Q: The target is phosphoribosylaminoimidazolesuccinocarboxamide synthase: MKLITEGKVKTVYQGDDAQQVIIEYHDKVTAGNGEMVDHPLGKGSLCCSISALIFETLAKEHIPTHYINMVGANKMICKKVEIVPLEVICRNRAAGSIVRETTLQEGYSLPHPIVEFFLKDDSKHDPLLTKDRVRLMGYDPEPFIEMTLRINDILRSVFYITGIDLVDFKIEFGYTAHGELLLADEISPDSMRLWKIGGDERFDKDLFRNDEGDIVPAYREILDRLQPLAIQ

The starting nanobody, numbered sequentially, is: ELQLVESGGGLVQAGGSLTVSCAASGFTDNTVYTGWSRQAPGKERELVAAILLRDIIYYADTVKGRFTISRDNAKNTLYLQMNSLKPEDTAMYYCAKGLFSGGEVTDYWGQGTQVTVSG

A model of the two together, with the target as the first chain:
Amino acid sequence: MKLITEGKVKTVYQGDDAQQVIIEYHDKVTAGNGEMVDHPLGKGSLCCSISALIFETLAKEHIPTHYINMVGANKMICKKVEIVPLEVICRNRAAGSIVRETTLQEGYSLPHPIVEFFLKDDSKHDPLLTKDRVRLMGYDPEPFIEMTLRINDILRSVFYITGIDLVDFKIEFGYTAHGELLLADEISPDSMRLWKIGGDERFDKDLFRNDEGDIVPAYREILDRLQPLAIQ
Amino acid sequence: ELQLVESGGGLVQAGGSLTVSCAASGFTDNTVYTGWSRQAPGKERELVAAILLRDIIYYADTVKGRFTISRDNAKNTLYLQMNSLKPEDTAMYYCAKGLFSGGEVTDYWGQGTQVTVSG
């Protein structure tokens, strides 16, 4: 397969169709801007399976995504897109950078969901962008905000029924050659905060970042909770 | 004020069928899910079926293939069609609804309707 891009935890290959790519998920987890690295056996296939289930669920709810189907255990065929160089974060509860950069305490329930933009540039430490700065980069932020809030409504409901509080998540968008805006990249516990309702358990990458537990059993728990919904 | 009123419970023979319904008043646009929970004597409450937002349907493994959840939006009525009933399905059945309120999801339940499966 012809290599297009090699990321920190995924590799993108050119598909047989010029308008498709193959994304390979690796058994690799990173944090601290790449300073923390581990290679948990089975992590790649878990993230691939979880992302596929979530993309399928979102597609049933009429969210346009790049996802087409899985190939084997750790690869997916996706529509080829040019990635918008933004990380788009939706928050329902305060955690992560918003706690470090405001007076909010971790766990504070926001009065309404918020959508924030960060520049995808490791060398600049992914700075927060206002909507005006997104426009200066040549992108209209409003479609991203609208689609992200629709995604949040769906995913918050999905996780809630399984006993999981969706605290926040990061997504990325891309445009096809024909100008269609699609949800791209991945949606997995690597890019979400997933807290057990009524308990102290966390089922996301913060376990790795904070040295608080093994992410493979945690990610498997998420997959197990989601699979009954996907069969429907 | 949100009100959830269940009806249609009763005594039924094993292998039989029963439909329970939930009349809901005070519906709002902030609904997360609408569904059915049940509680048998000495057991914890168990979610058996739910409709999320638009078209996502959940069934517990213990009822999948036998129970069908449906909704009539014009009548604000939720239904649970229960087929091939077993004595283990004997429980109080609660209409359940989750709403976003003040940035949180709050669950509401009705008073319940008893389903008893003999036989």

A: All structures and binding effects here are computed, with none tested experimentally.

Q: Is the nanobody variant with p.Val32Leu and p.Phe100Trp a poorer binder than the start?

A: No, it is predicted to be equivalent. Leu32 in CDR1 still rests against target Ser157 and Tyr160, though without the backbone hydrogen bond to the serine. Trp100 in CDR3 keeps the contact with target Arg156. The start remains the template, the best design so far.

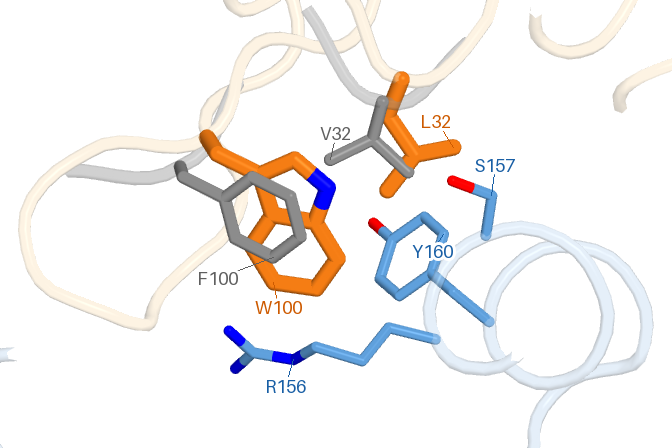
Substitutions p.Val32Leu and p.Phe100Trp (old side chains gray, new orange) beside target Arg156, Ser157 and Tyr160 (blue). Each close-up shows one of several predicted models, with close polar atoms joined by dashes; the text follows the consensus of the predictions, so the two can differ.

Q: Would p.Ile56Leu with p.Val105Leu be a gain or a loss?

A: Neither, by prediction, so the template stays. In CDR2, Leu56 keeps target Thr57 but lets go of target Glu61. In CDR3, Leu105 meets target Tyr160 as valine does.

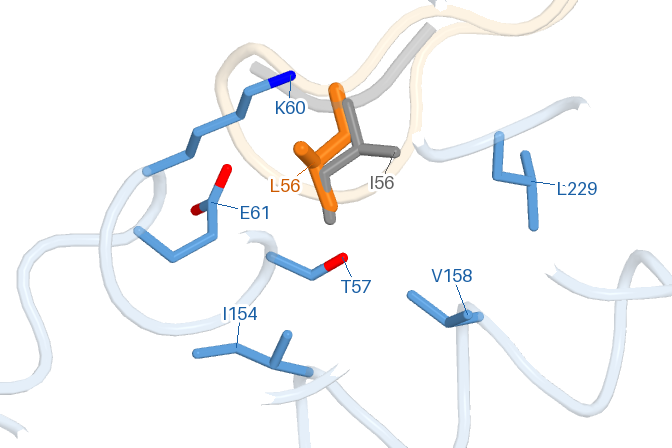
Substitution p.Ile56Leu near target Thr57 and Glu61.

Q: Sort p.Leu52Trp with p.Tyr58His: stronger binder, weaker binder or no change.

A: Far weaker, as modelled, with no reliable placement. The template's CDR2 sets Leu52 against target Ser157, Val158 and Ile161, and Tyr58 against target Leu229. Tryptophan may be too bulky for this helical surface, though either substitution could be responsible.

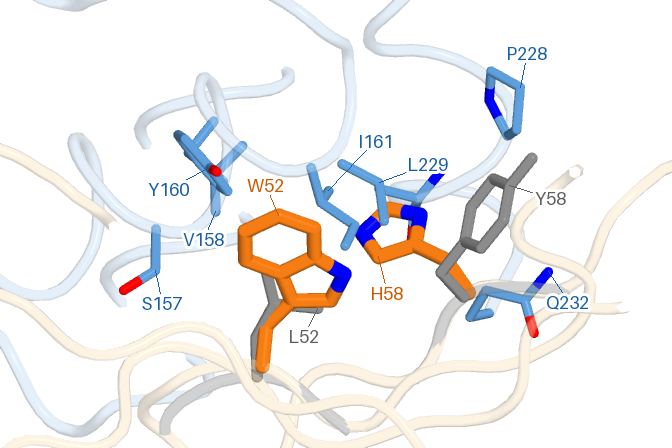
Substitutions p.Leu52Trp and p.Tyr58His overlaid on the template's pose, near target Val158, Ile161 and Leu229.

Q: Does p.Arg54Glu with p.Phe100Tyr leave binding unchanged?

A: No, predicted binding goes up, and both enter the template. Tyr100 reaches target Pro113 as well as Arg156. In CDR2, Glu54 trades a salt bridge to target Glu61 for a like-charge pairing, which does not explain a gain.

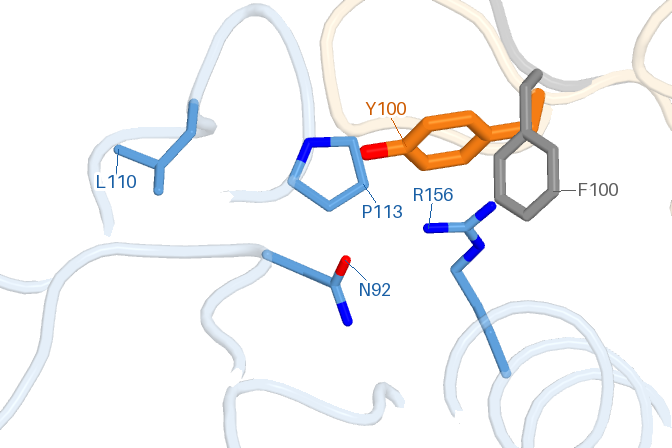
Substitution p.Phe100Tyr near target Pro113 and Arg156.

Q: Is p.Glu54Leu with p.Ile57Glu expected to keep, gain or lose binding?

A: It is likely to lose binding. Leu54 removes the like charge but only grazes target Glu61. Glu57 in CDR2 settles against target Gln232, which isoleucine merely brushes. These contacts leave the loss unexplained.

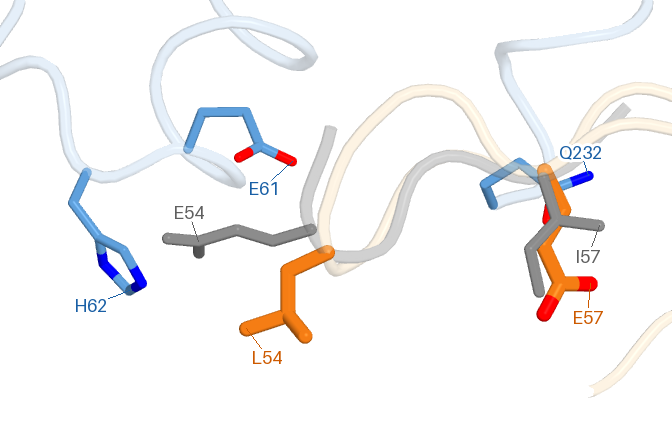
Substitutions p.Glu54Leu and p.Ile57Glu near target Glu61, His62 and Gln232.

Q: Is the variant with p.Leu52His and p.Asp107Met a poorer binder than the template?

A: Yes, far poorer in the prediction, with no dependable pose. Polar histidine may suit target Val158 and Ile161 badly, and methionine in CDR3 is unlikely to replace Asp107's hydrogen bond to target Tyr160.

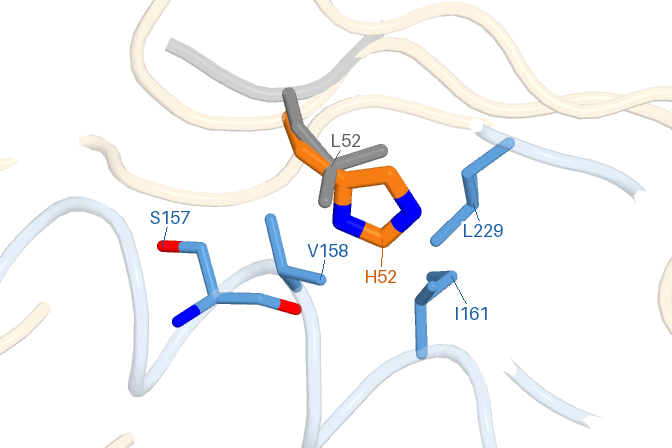
Substitution p.Leu52His overlaid on the template's pose, near target Val158 and Ile161.

Q: Would p.Leu53Gly with p.Glu104Asp be a gain or a loss?

A: A predicted gain, and both carry forward. Gly53 gives up packing against target Ile154, but its CDR2 neighbours Glu54 and Asp55 gain backbone hydrogen bonds to target Glu61, perhaps through added flexibility. Asp104 in CDR3 keeps the salt bridge to target Arg93 while losing target Ser109.

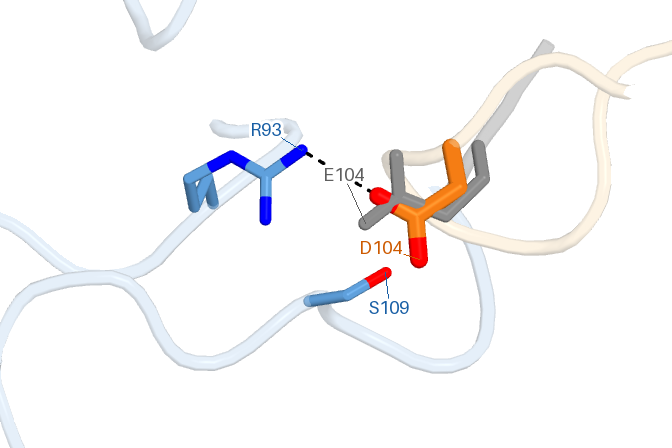
Substitution p.Glu104Asp near target Arg93 and Ser109.

Q: Sort p.Glu54Lys with p.Val105Phe: stronger, weaker or no change.

A: Weaker, as computed. Lys54 keeps the backbone bond to target Glu61. Phe105 contacts target Arg156 as well as Tyr160, but binder Gly102 loses its backbone bond to that arginine, so the ring may disturb CDR3.

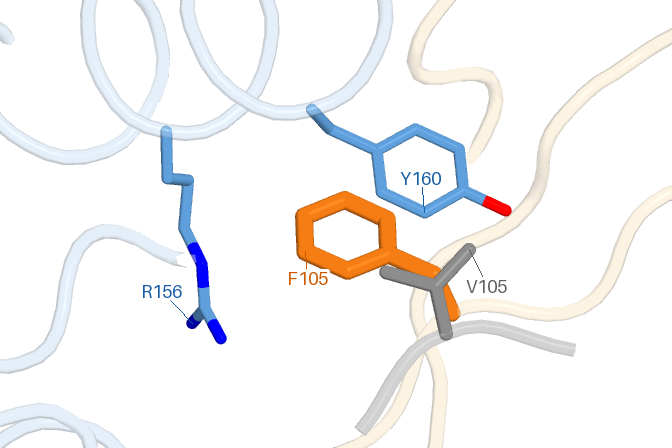
Substitution p.Val105Phe near target Arg156 and Tyr160.

Q: Does p.Tyr33Ile with p.Val105Leu leave binding unchanged?

A: No, predicted binding drops sharply. Both positions still touch target Tyr160, but Ile33 in CDR1 exchanges target Ile161 for Ser157, and binder Val32 loses its backbone bond to that serine. Since Leu105 is tolerated in an earlier variant, losing the Tyr33 ring is the likelier cause.

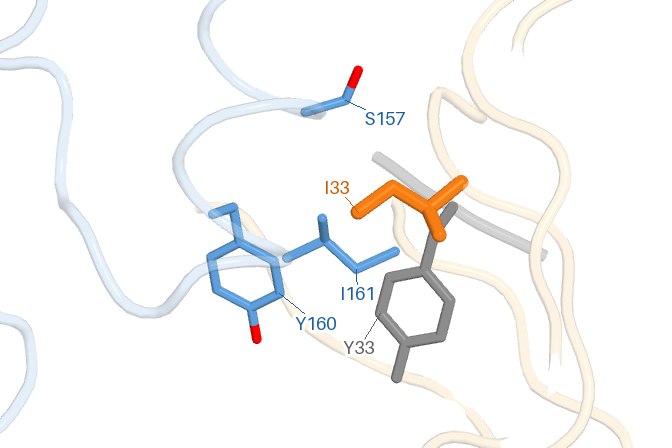
Substitution p.Tyr33Ile near target Ser157, Tyr160 and Ile161.

Q: Should I expect p.Ala50Lys with p.Glu54Thr to keep, gain or lose binding?

A: Expect a large loss, with no trustworthy pose. Ala50 in CDR2 lies just within reach of target Ile161, where a long, charged lysine may not fit. Replacing Glu54, whose backbone bonds to target Glu61, could also contribute.

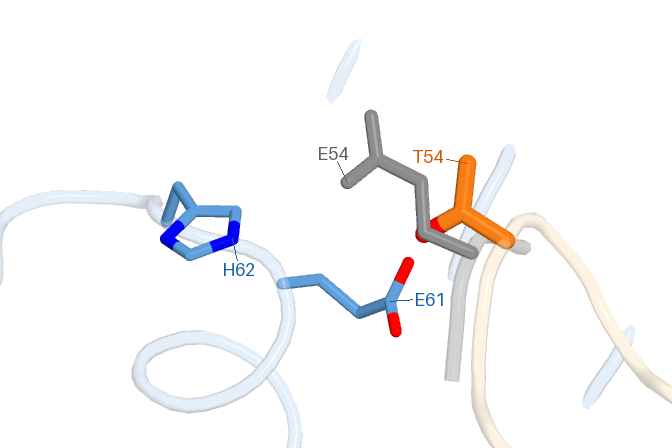
Substitution p.Glu54Thr overlaid on the template's pose, near target Glu61 and His62.

Q: Is the variant with p.Tyr58Arg and p.Gly102Gln a poorer binder than the template?

A: Yes, it is modelled as poorer. Arg58 retains contact with target Ile161 and Leu229 but brings charge to hydrophobic partners. Gln102 loses glycine's backbone bond to target Arg156. Either could hurt.

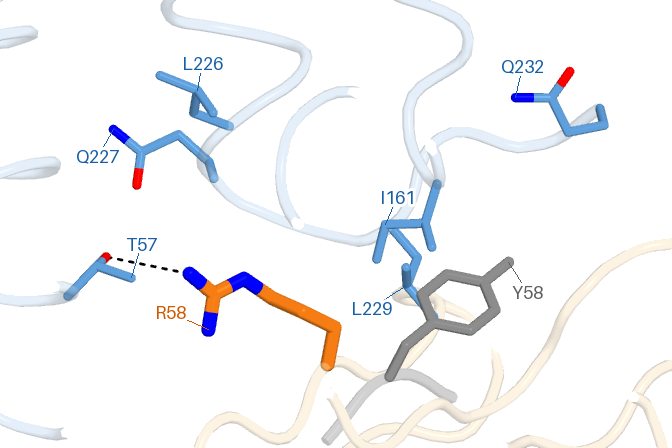
Substitution p.Tyr58Arg near target Ile161 and Leu229.

Q: Would p.Asp55Ser with p.Thr106Ile be a gain or a loss?

A: A computed gain, and both join the template. Ser55 keeps the backbone bond to target Glu61 and replaces likely repulsion with another hydrogen bond. Ile106 in CDR3 leans on target Tyr160, whereas threonine has no steady partner. The pose shifts, bringing binder Val32 and Tyr100 onto target Asp153.

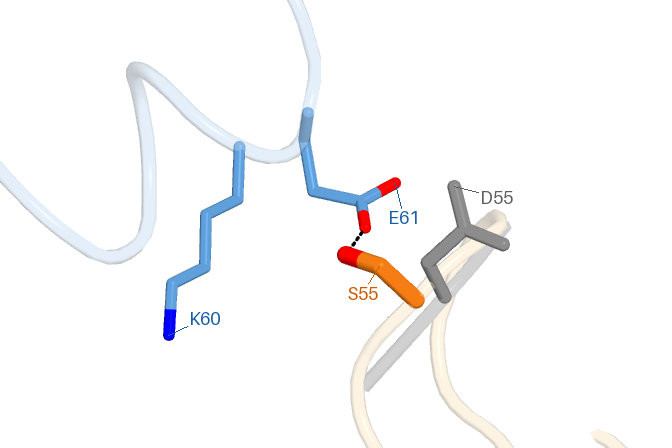
Substitution p.Asp55Ser near target Lys60 and Glu61.

Q: Sort p.Leu52Ile with p.Asp107Glu: stronger, weaker or no change.

A: Stronger, by prediction, and both are kept. Ile52 adds target Ile154 to leucine's contacts with target Ser157, Val158 and Ile161, suggesting that its branching fits the helix better. Neither acid at binder position 107 makes lasting contact.

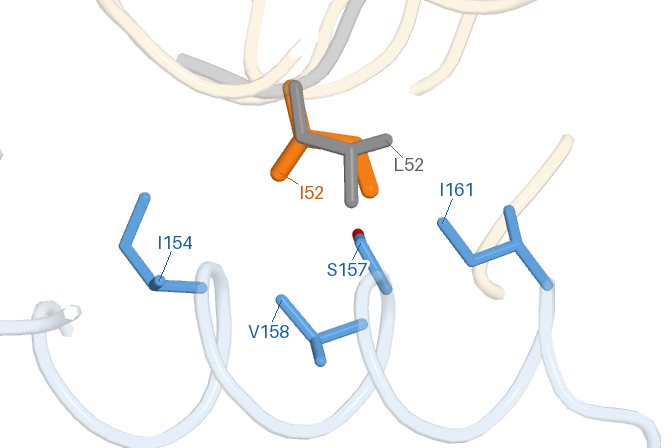
Substitution p.Leu52Ile near target Ile154, Ser157, Val158 and Ile161.

Q: Does p.Ile52Leu with p.Ser55Arg leave binding unchanged?

A: No, modelled binding goes down. Leu52 loses target Ile154, and Arg55 holds target Glu61 only through the backbone, despite their opposite charges. The nanobody also shifts, giving up contacts with target Asp153.

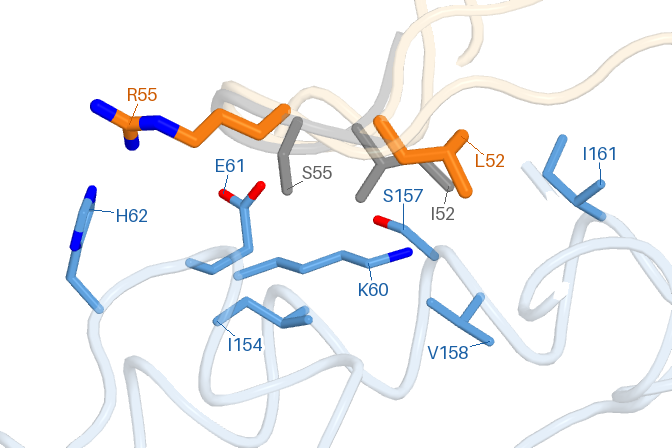
Substitutions p.Ile52Leu and p.Ser55Arg near target Glu61 and Ile154.

Q: Is p.Tyr58Phe with p.Tyr100Trp expected to keep, gain or lose binding?

A: It is likely to keep it, and the template stands. Phe58 still covers target Ile161 and Leu229, so the hydroxyl seems dispensable. In a shifted pose, Trp100 leaves target Asp153, lies against target Arg156 and hydrogen-bonds to target Ser157, possibly an even trade.

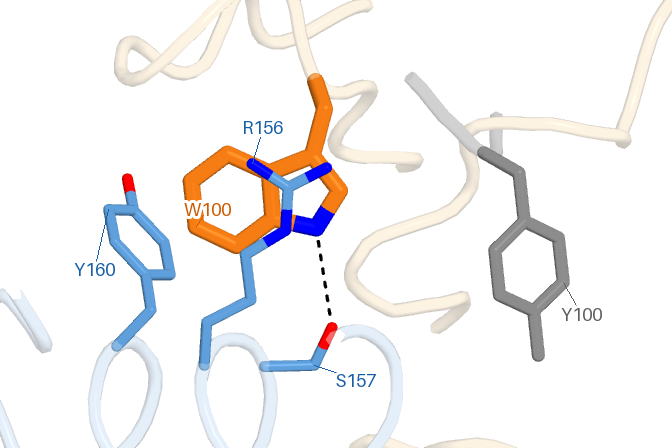
Substitution p.Tyr100Trp near target Arg156 and Ser157, with the template overlaid on the variant's pose.

Q: Is the variant with p.Ile56Phe and p.Tyr59His a poorer binder than the template?

A: No, it is computed to be equivalent, and neither substitution is kept. Phe56 reaches beyond target Thr57 to Val158, Ile161 and Leu229, while His59 in CDR2, like tyrosine, only skims target Gln232. The extra contacts bring no evident benefit.

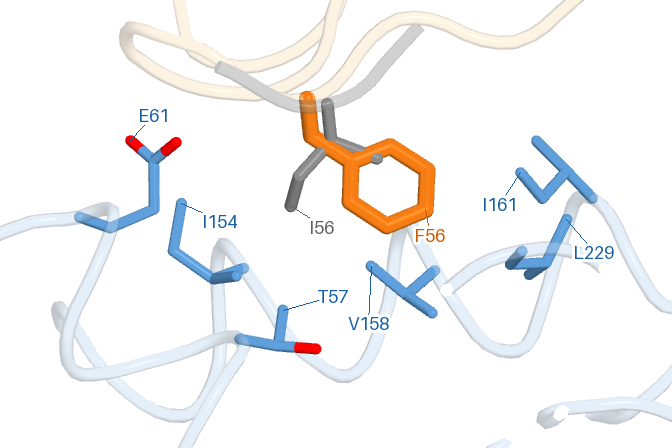
Substitution p.Ile56Phe near target Thr57, Val158, Ile161 and Leu229.

Q: Would p.Tyr100Phe with p.Asp104Glu be a gain or a loss?

A: A predicted loss. Glu104 forms a salt bridge to target Arg93 that Asp104 now lacks. However, Phe100 moves from target Asp153 to Arg156, and binder Ser101 and Gly103 lose their backbone bonds to those residues, which may outweigh the bridge.

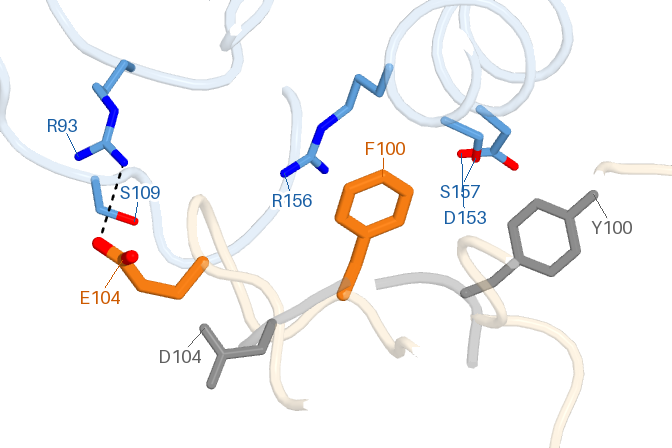
Substitutions p.Tyr100Phe and p.Asp104Glu near target Arg93, Asp153 and Arg156, with the template overlaid on the variant's pose.

Q: Which design is best overall?

A: The one carrying p.Leu52Ile, p.Leu53Gly, p.Arg54Glu, p.Asp55Ser, p.Phe100Tyr, p.Glu104Asp, p.Thr106Ile and p.Asp107Glu. It has a confidently modelled interface and is predicted to bind far better than the start: ELQLVESGGGLVQAGGSLTVSCAASGFTDNTVYTGWSRQAPGKERELVAAIIGESIIYYADTVKGRFTISRDNAKNTLYLQMNSLKPEDTAMYYCAKGLYSGGDVIEYWGQGTQVTVSG

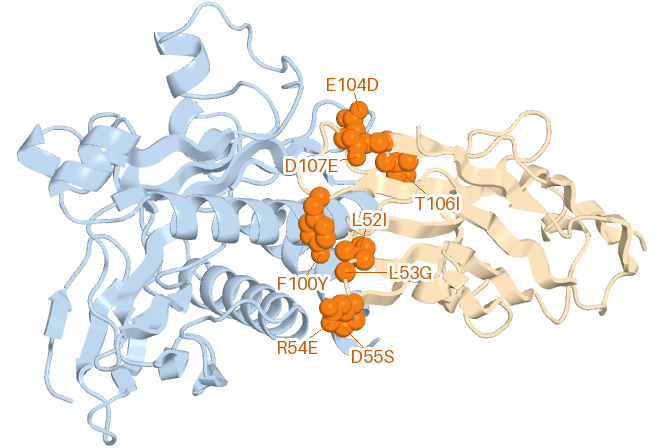
The final complex, with the target pale blue, the binder pale orange and substituted side chains as orange spheres.

Q: What does this target want from a binder?

A: Because substitutions come in pairs, individual preferences are inferences. The predictions favor hydrophobic cover for the target's helices: branched Ile52 on target Ile154, Val158 and Ile161, a tyrosine or phenylalanine at binder position 58 on target Ile161 and Leu229, and binder Tyr33, framework Leu47, Val105 and Ile106 around target Tyr160.

They also favor hydrogen bonds from the loops. Binder Glu54 and small, neutral Ser55, following flexible Gly53, engage target Glu61 and His62. The CDR3 backbone bonds to target Asp153 and Arg156, with tyrosine or tryptophan suiting binder position 100.

They disfavor variants with tryptophan or histidine at binder position 52, positive charge at 50, 54, 55 or 58, or replacement of Tyr33 or Gly102. An added salt bridge or broader contact does not by itself ensure better predicted binding.